The target is a thioredoxin-dependent peroxiredoxin from the FCB group of bacteria: MSLLSVIVASFIIFQSCGGNADNLSVGNSAPGFTLEDYEGNTYSLLDYKGKNPVIIYFYPKANTPGCTKQACGIRDSFSKFKENDIVIFGISVDSKASIKEFINDYNLNFPLLSDEKKEVSNAYGVLNTIGLDSRITFIINKQGIIASILKDVDVETHADEVFNLAVKLK

The starting design is a 76-residue minibinder: QQEELERMMQMLKRMMKYLLKLLDKLKKQMEEAEDKEERRRISKKIKRLLKMLEEMYHQLEMMEKMQEKLEEMKKQ

Predicted structure:
Amino acid sequence: MSLLSVIVASFIIFQSCGGNADNLSVGNSAPGFTLEDYEGNTYSLLDYKGKNPVIIYFYPKANTPGCTKQACGIRDSFSKFKENDIVIFGISVDSKASIKEFINDYNLNFPLLSDEKKEVSNAYGVLNTIGLDSRITFIINKQGIIASILKDVDVETHADEVFNLAVKLK
Amino acid sequence: QQEELERMMQMLKRMMKYLLKLLDKLKKQMEEAEDKEERRRISKKIKRLLKMLEEMYHQLEMMEKMQEKLEEMKKQ
């Protein structure tokens, strides 16, 4: 029996037992976090409890075409979010340096947070087997409760979709 | 067919992990490059690599959904 056969068998068993939706559901409390943007400013989910609905969108890799389209859509609509007291964060496992480059390349105007240690991505159940985040958005109400989970994100319409869902939670 | 899908997924994952490491190396090379033409050339390689990674990510997602459906069918 080769070592490769043992590794493949272990991987198959893990995939067979792994429930993709067994971490979080609508109605669960959103896992807390404190993360930094590329400038070292800290953002903690708890700071918005009782104050704002919060949108957290996870994305696989900064500066890829789909992630860029998604981020630019939010950039172009960001005044709407601010005017309605809706907080929005982008989270990926990219380094701060990569996120800085992404922000500068596209003049992004909202917080993009680095989860390079992957702890928040794991807590939200979005980390895939290659070590990147799945494109999943959580909409969190003022009580810190998950009100919506978007798993089939259309990057063209994402900004409008999340705004329309979150404005109902004001 | 399930065995073939699993082998293809593993190959794709290995290639993506390699390309992610290559991306990190190219980004470091671009930061260290002092010549504008060299920096531009590296930037073009990075853009092509990021596009390729996204396409491979979509392919992997499709294969994972197919595998999930096949597992569900076995449970009946």
């Amino acid at each position: 029996m080769s070592l490769l056969s043992v590794i493949v068998a272990s991987f198959i068993i893990f995939q067979s037992c792994g429930g993709n939706a067994d971490n979080l559901s609508v109605g669960n409390s959103a896992p807390g976090f404190t993360l930094e943007d590329y400038e070292g400013n800290t953002y903690s989910l708890l700071d918005y409890k009782g104050k704002n609905p919060v949108i957290i969108y996870f994305y696989p890799k900064a500066n890829t075409p789909g992630c860029t389209k998604q981020a630019c859509g939010i950039r172009d609509s960001f005044s709407k979010f601010k005017e309605n007291d809706i907080v929005i964060f982008g989270i990926s496992v990219d380094s701060k340096a990569s996120i800085k480059e992404f922000i500068n390349d596209y003049n992004l105007n909202f917080p993009l947070l680095s989860d390079e240690k992957k702890e928040v991505s794991n807590a939200y159940g979005v980390l895939n087997t290659i070590g990147l985040d799945s494109r999943i958005t959580f909409i969190i109400n003022k009580q810190g409760i998950i009100a919506s989970i978007l798993k089939d994100v259309d990057v063209e319409t994402h900004a409008d979709e999340v705004f329309n869902l979150a404005v109902k939670l004001k | 067919q399930q065995e073939e899908l699993e082998r293809m997924m593993q190959m794709l994952k290995r290639m993506m992990k390699y390309l992610l490491k290559l991306l990190d190396k190219l980004k470091k090379q671009m930061e260290e490059a002092e010549d504008k033409e060299e920096r531009r050339r590296i930037s073009k390689k990075i853009k092509r690599l990021l596009k390729m990674l996204e396409e491979m990510y979509h392919q992997l997602e499709m294969m994972e959904k197919m595998q999930e459906k096949l597992e569900e069918m076995k449970k009946q």

The binder lays two helices across a site made mostly of loops. On the target, one stretch runs from P60 through T64 into a helix beginning at P65, another carries T129, I130 and L132, and D152 offers a negative charge. All structures and outcomes here come from comparing computer predictions, and none is measured. Each variant is judged against the reference, meaning the best design so far.

In the binder's second helix, E54 rests against target T64 and P65, with hydrogen bonds to T64 and the backbone of G66. Gain, loss or no change from E54D?

Result: a predicted gain, and E54D enters the reference. D54 keeps the packing and the G66 bond but gives up the bond to T64. The binder shifts, and its Y57 loses contact with target N128 and I130. Those losses don't explain a gain, though a shorter carboxylate may sit better at the start of the target helix, where backbone NH groups welcome negative charge.

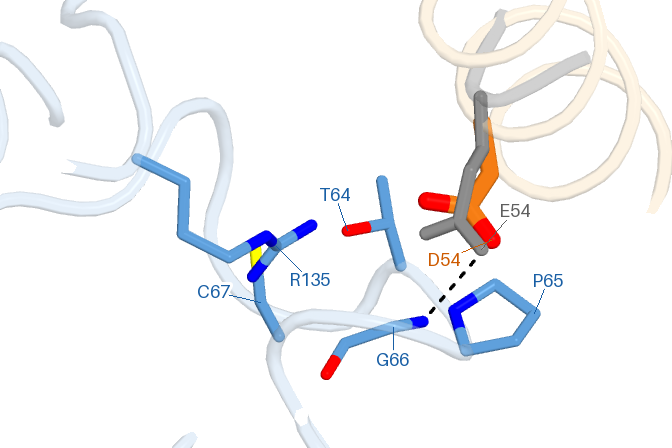
E54D, with the old side chain in gray, the new one in orange, and target T64, P65, G66, C67 and R135 in blue. In every panel, a dashed line is a polar contact in that particular model; the text goes by what most predictions agree on, which may be fewer bonds.

K13, in the binder's first helix, hydrogen-bonds to target T129 and leans on I130. Does K13H strengthen the binder's hold?

Result: no, predicted binding stays roughly where it was, and the reference stands. Histidine keeps both contacts and also packs against T129. The pose moves and some bonds to the target backbone come and go, apparently to no net advantage.

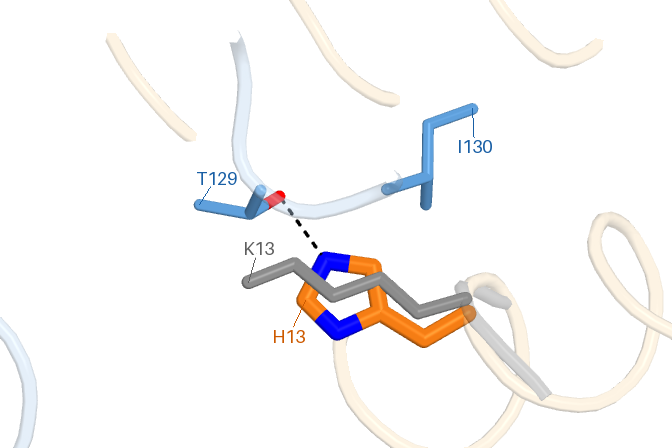
K13H beside target T129 and I130, with the old binder laid onto the new pose.

Binder Y57 now touches target P60 and hydrogen-bonds to the backbone of D133. Could Y57I boost affinity?

Result: yes, binding is predicted to improve, and Y57I is carried forward. Isoleucine cannot make that hydrogen bond, but it settles against target P60 and L132 as the binder shifts again. A compact, branched hydrophobic group may suit this nonpolar patch better than a long aromatic one.

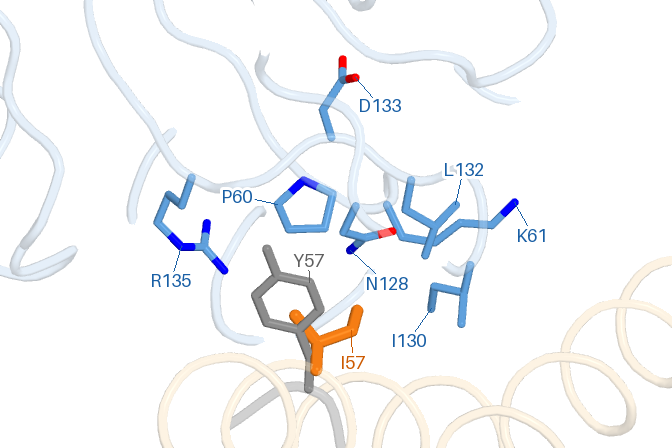
Y57I among target residues including P60, L132 and D133.

On the binder's first helix, K13 contacts target T129 and I130, K17 only grazes I130, and M15 has no lasting partner. What do K13E, M15K and K17I together do to binding?

Result: they strengthen predicted binding, and all three join the reference. E13 retains the hydrogen bond to T129, I17 packs against I130, and K15 stays out of the interface. A close approach of like charges, binder E61 and target D152, also disappears. The isoleucine pairing is a plausible source of the gain, but no mutation can be credited alone.

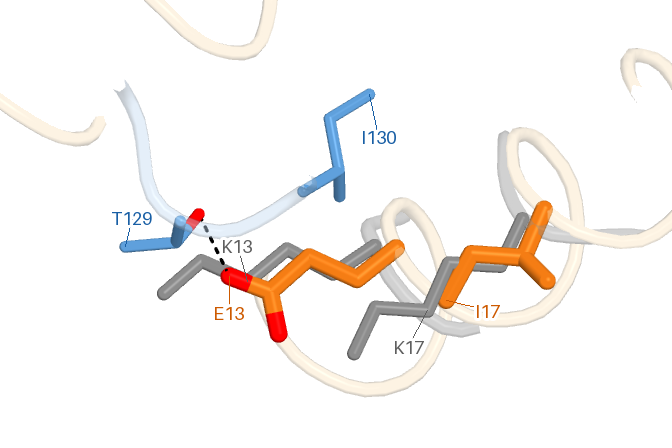
K13E and K17I next to target T129 and I130.

Binder Q29, S43 and E71 make no consistent contact with the target. What is the expected effect of Q29M, S43K and E71K?

Result: essentially none is expected, so the reference is unchanged. The replacements don't engage the target either, which probably explains why the added positive charge matters so little.

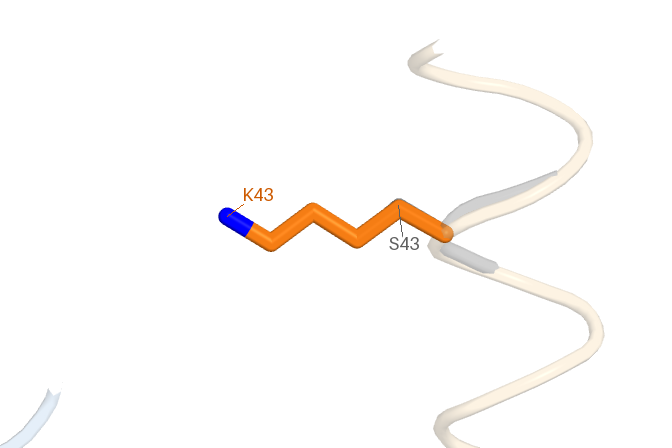
S43K, with the old binder laid onto the new pose and no target residue near enough to draw.

Binder I57 sits against target P60 in the current reference. Gain, loss or no change from I57V?

Result: a predicted loss, so isoleucine stays. Valine still reaches P60, and binder K51 picks up contact with target P65, so the contacts alone don't account for it. With one carbon fewer, valine may fill the space less well, while tyrosine may be too bulky.

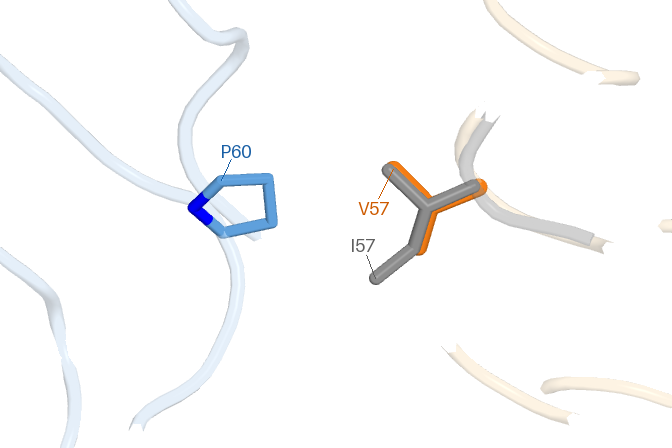
I57V beside target P60, with the old binder laid onto the new pose.

R40, K69 and L70 lie on the binder's second helix without a regular partner on the target. Do R40K, K69R and L70M tighten the binder's grip?

Result: no, computed binding is about the same, and the variant is set aside. These conservative swaps create no lasting contacts, so the interface presumably has little to respond to.

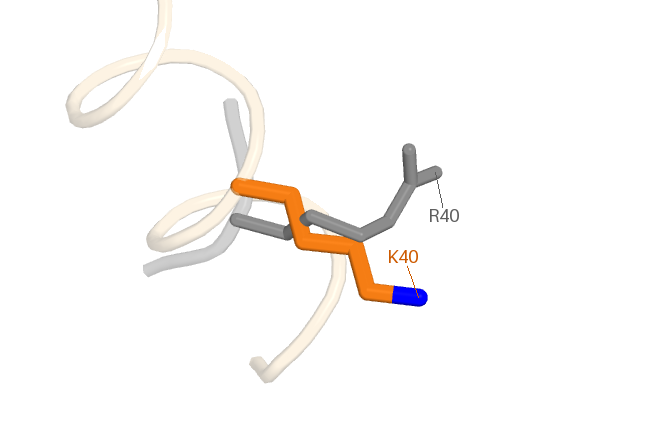
R40K, with no target residue close enough to show.

Binder L50 lies against target N63 and T64, binder D54 meets T64, P65 and the G66 backbone, and binder K65 forms a salt bridge with D152. Could L50Q, D54Q and K65N raise affinity?

Result: no, predicted binding falls sharply, and the reference holds. The binder can no longer be placed with confidence, so there are no new contacts to read. Neutral amides replace a hydrophobic side chain and two charged ones, and any or all of these changes could be responsible.

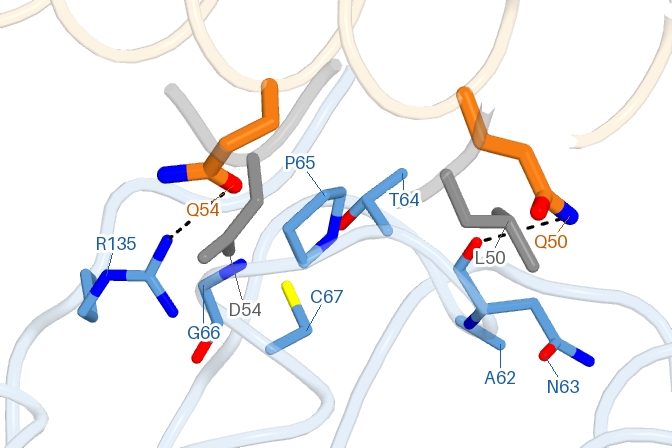
L50Q and D54Q near target A62 through C67 and R135.

Binder K51 just brushes target P65, and binder E61 does the same to K151, while binder E64 hydrogen-bonds to the side chain and backbone of T129. What do K51N, E61K and E64R do to binding?

Result: they greatly weaken it in the prediction and are dropped. No reliable pose emerges. One possibility is that turning two acids into bases brings unwelcome positive charge near target K151 and R135, but the three mutations can't be separated.

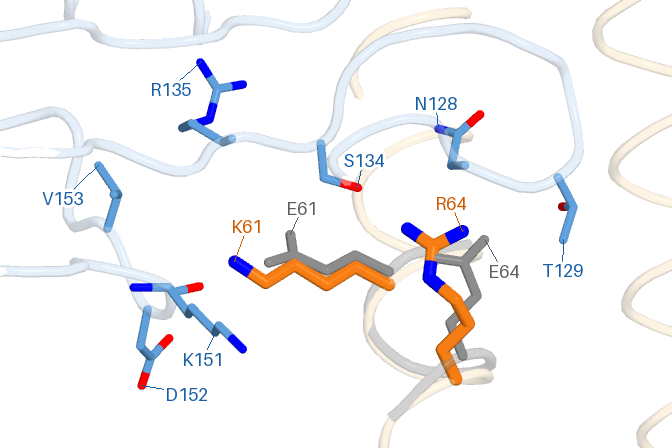
E61K and E64R laid onto the earlier pose, near target residues including T129, R135, K151 and D152.

Binder D54 nestles against target T64 and P65 and accepts a hydrogen bond from the G66 backbone. What should we expect from D54T alone?

Result: binding is expected to diminish severely, so aspartate remains. This single mutation leaves the binder's placement uncertain. Threonine is uncharged and branches close to the backbone, so it probably cannot meet the start of the target helix as aspartate or glutamate can. That suggests D54Q may have contributed to the earlier loss.

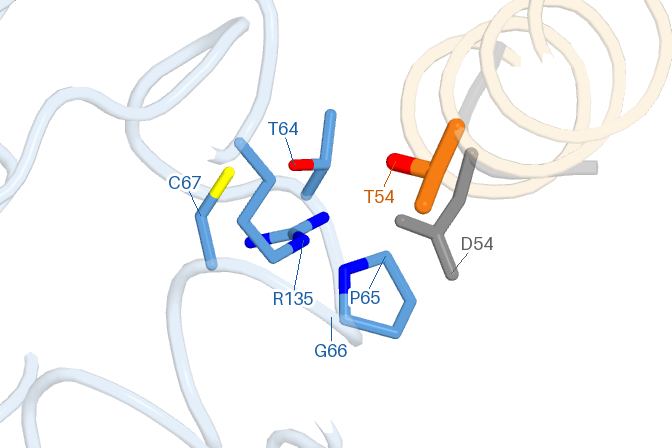
D54T laid onto the earlier pose, with target T64, P65, G66, C67 and R135.

Binder R48 has no stable contact with the target. Gain, loss or no change from R48E?

Result: no real change is predicted, and the reference keeps arginine. Glutamate finds no partner either, so a charge reversal seems tolerable this far from the target.

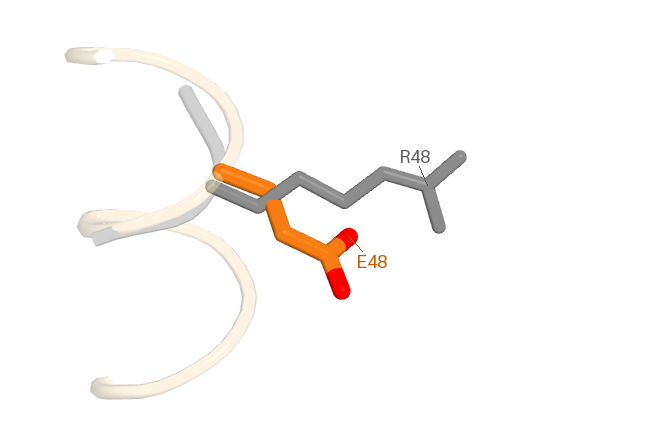
R48E, with no target residue within drawing range.

Its neighbor in the binder, K47, also stays clear of the interface. Does K47M give the binder a firmer hold?

Result: no, modelled binding stays about level, and the mutation is not kept. Methionine likely has no target surface within reach to bury itself against.

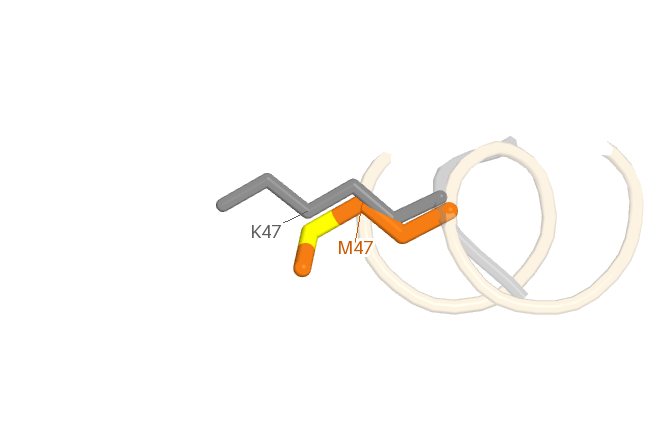
K47M, with no target residue near enough to appear.

Binder E64 hydrogen-bonds to target T129 through both that residue's side chain and its backbone. Could E64N boost affinity?

Result: no, predicted binding is little changed, and E64 stays. The shorter asparagine loses hold of T129, and binder L60 slips off target I130. These contacts appear dispensable, which hints that losing the T129 bonds is not enough to explain the collapse of the variant containing E64R.

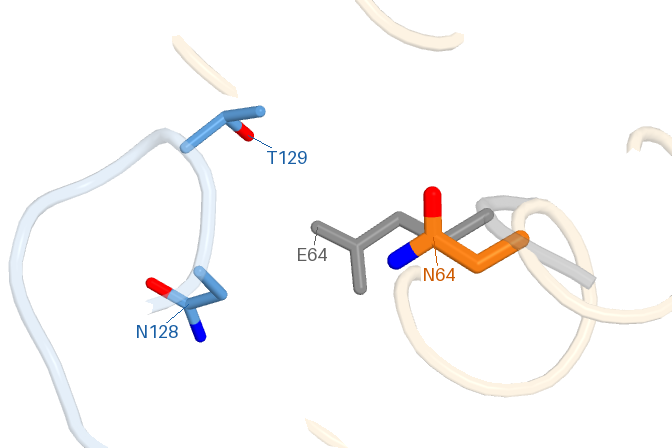
E64N beside target N128 and T129.

D35 sits in the loop between the binder's helices, away from the target. What does D35S do to binding?

Result: nothing notable; computed binding holds steady, as does the reference. Serine makes no lasting target contact, and the loop presumably accepts either small polar residue.

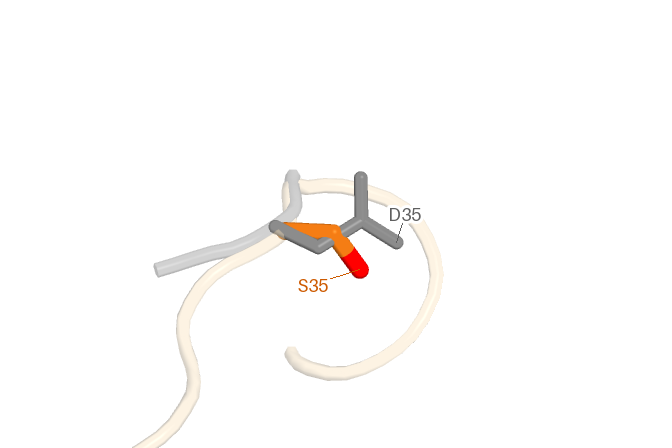
D35S, with no target residue close enough to draw.

Binder E13 contacts target T129 and I130, binder L50 covers N63 and T64, and binder K65 pairs with D152. What is the expected effect of E13K, L50A and K65L?

Result: binding is expected to be far weaker, and the variant is rejected. K13 still bonds to T129, but A50 reaches only T64, and L65 cannot form the salt bridge. A new bridge from binder D54 to target R135 does not rescue it. Reduced packing and the lost charge pair are reasonable suspects, although the reversal at position 13 may also count.

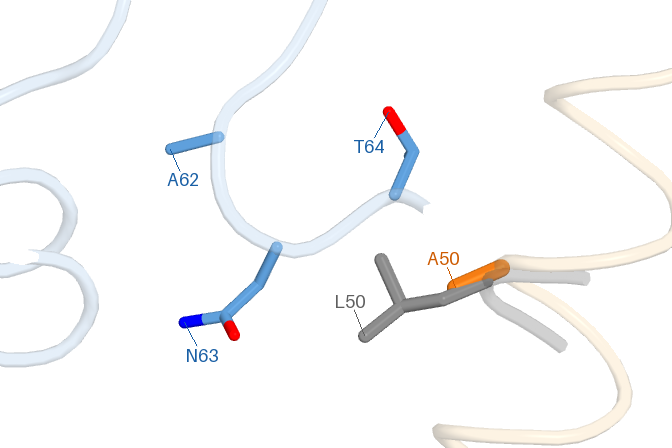
L50A next to target A62, N63 and T64.

The best design overall carries K13E, M15K, K17I, E54D and Y57I. Its modelled interface is confident, and it is predicted to bind far better than the start: QQEELERMMQMLERKMIYLLKLLDKLKKQMEEAEDKEERRRISKKIKRLLKMLDEMIHQLEMMEKMQEKLEEMKKQ

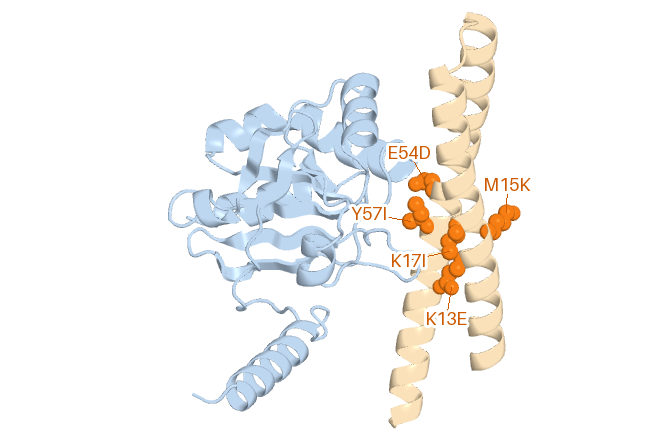
The final complex, with the target in pale blue, the binder in pale orange and the side chains that differ from the start as orange spheres.

What the predictions favor is clearest at binder positions 54 and 57. Position 54 calls for a short acid facing target T64, P65 and the G66 backbone: aspartate beats glutamate, and threonine fares far worse than aspartate. Position 57 calls for a medium-sized hydrophobic side chain against target P60, with isoleucine ahead of both tyrosine and valine.

Around them, the favored binder covers target I130 with nonpolar M16, I17 and L60 and offers T129 a hydrogen-bonding partner at position 13. Its L20 rests on target K61, and its L50 on N63 and T64. Its lysines meet target acids, K27 with E101 and K65 with D152. Support for these choices is less direct, coming mostly from modelled contacts and grouped mutations.

The predictions argue against removing the acid at binder position 54, giving up L50 and K65 together, or making positions 61 and 64 basic, though the last two warnings come from variants with other changes too. Mutations away from the interface leave predicted binding about where it is.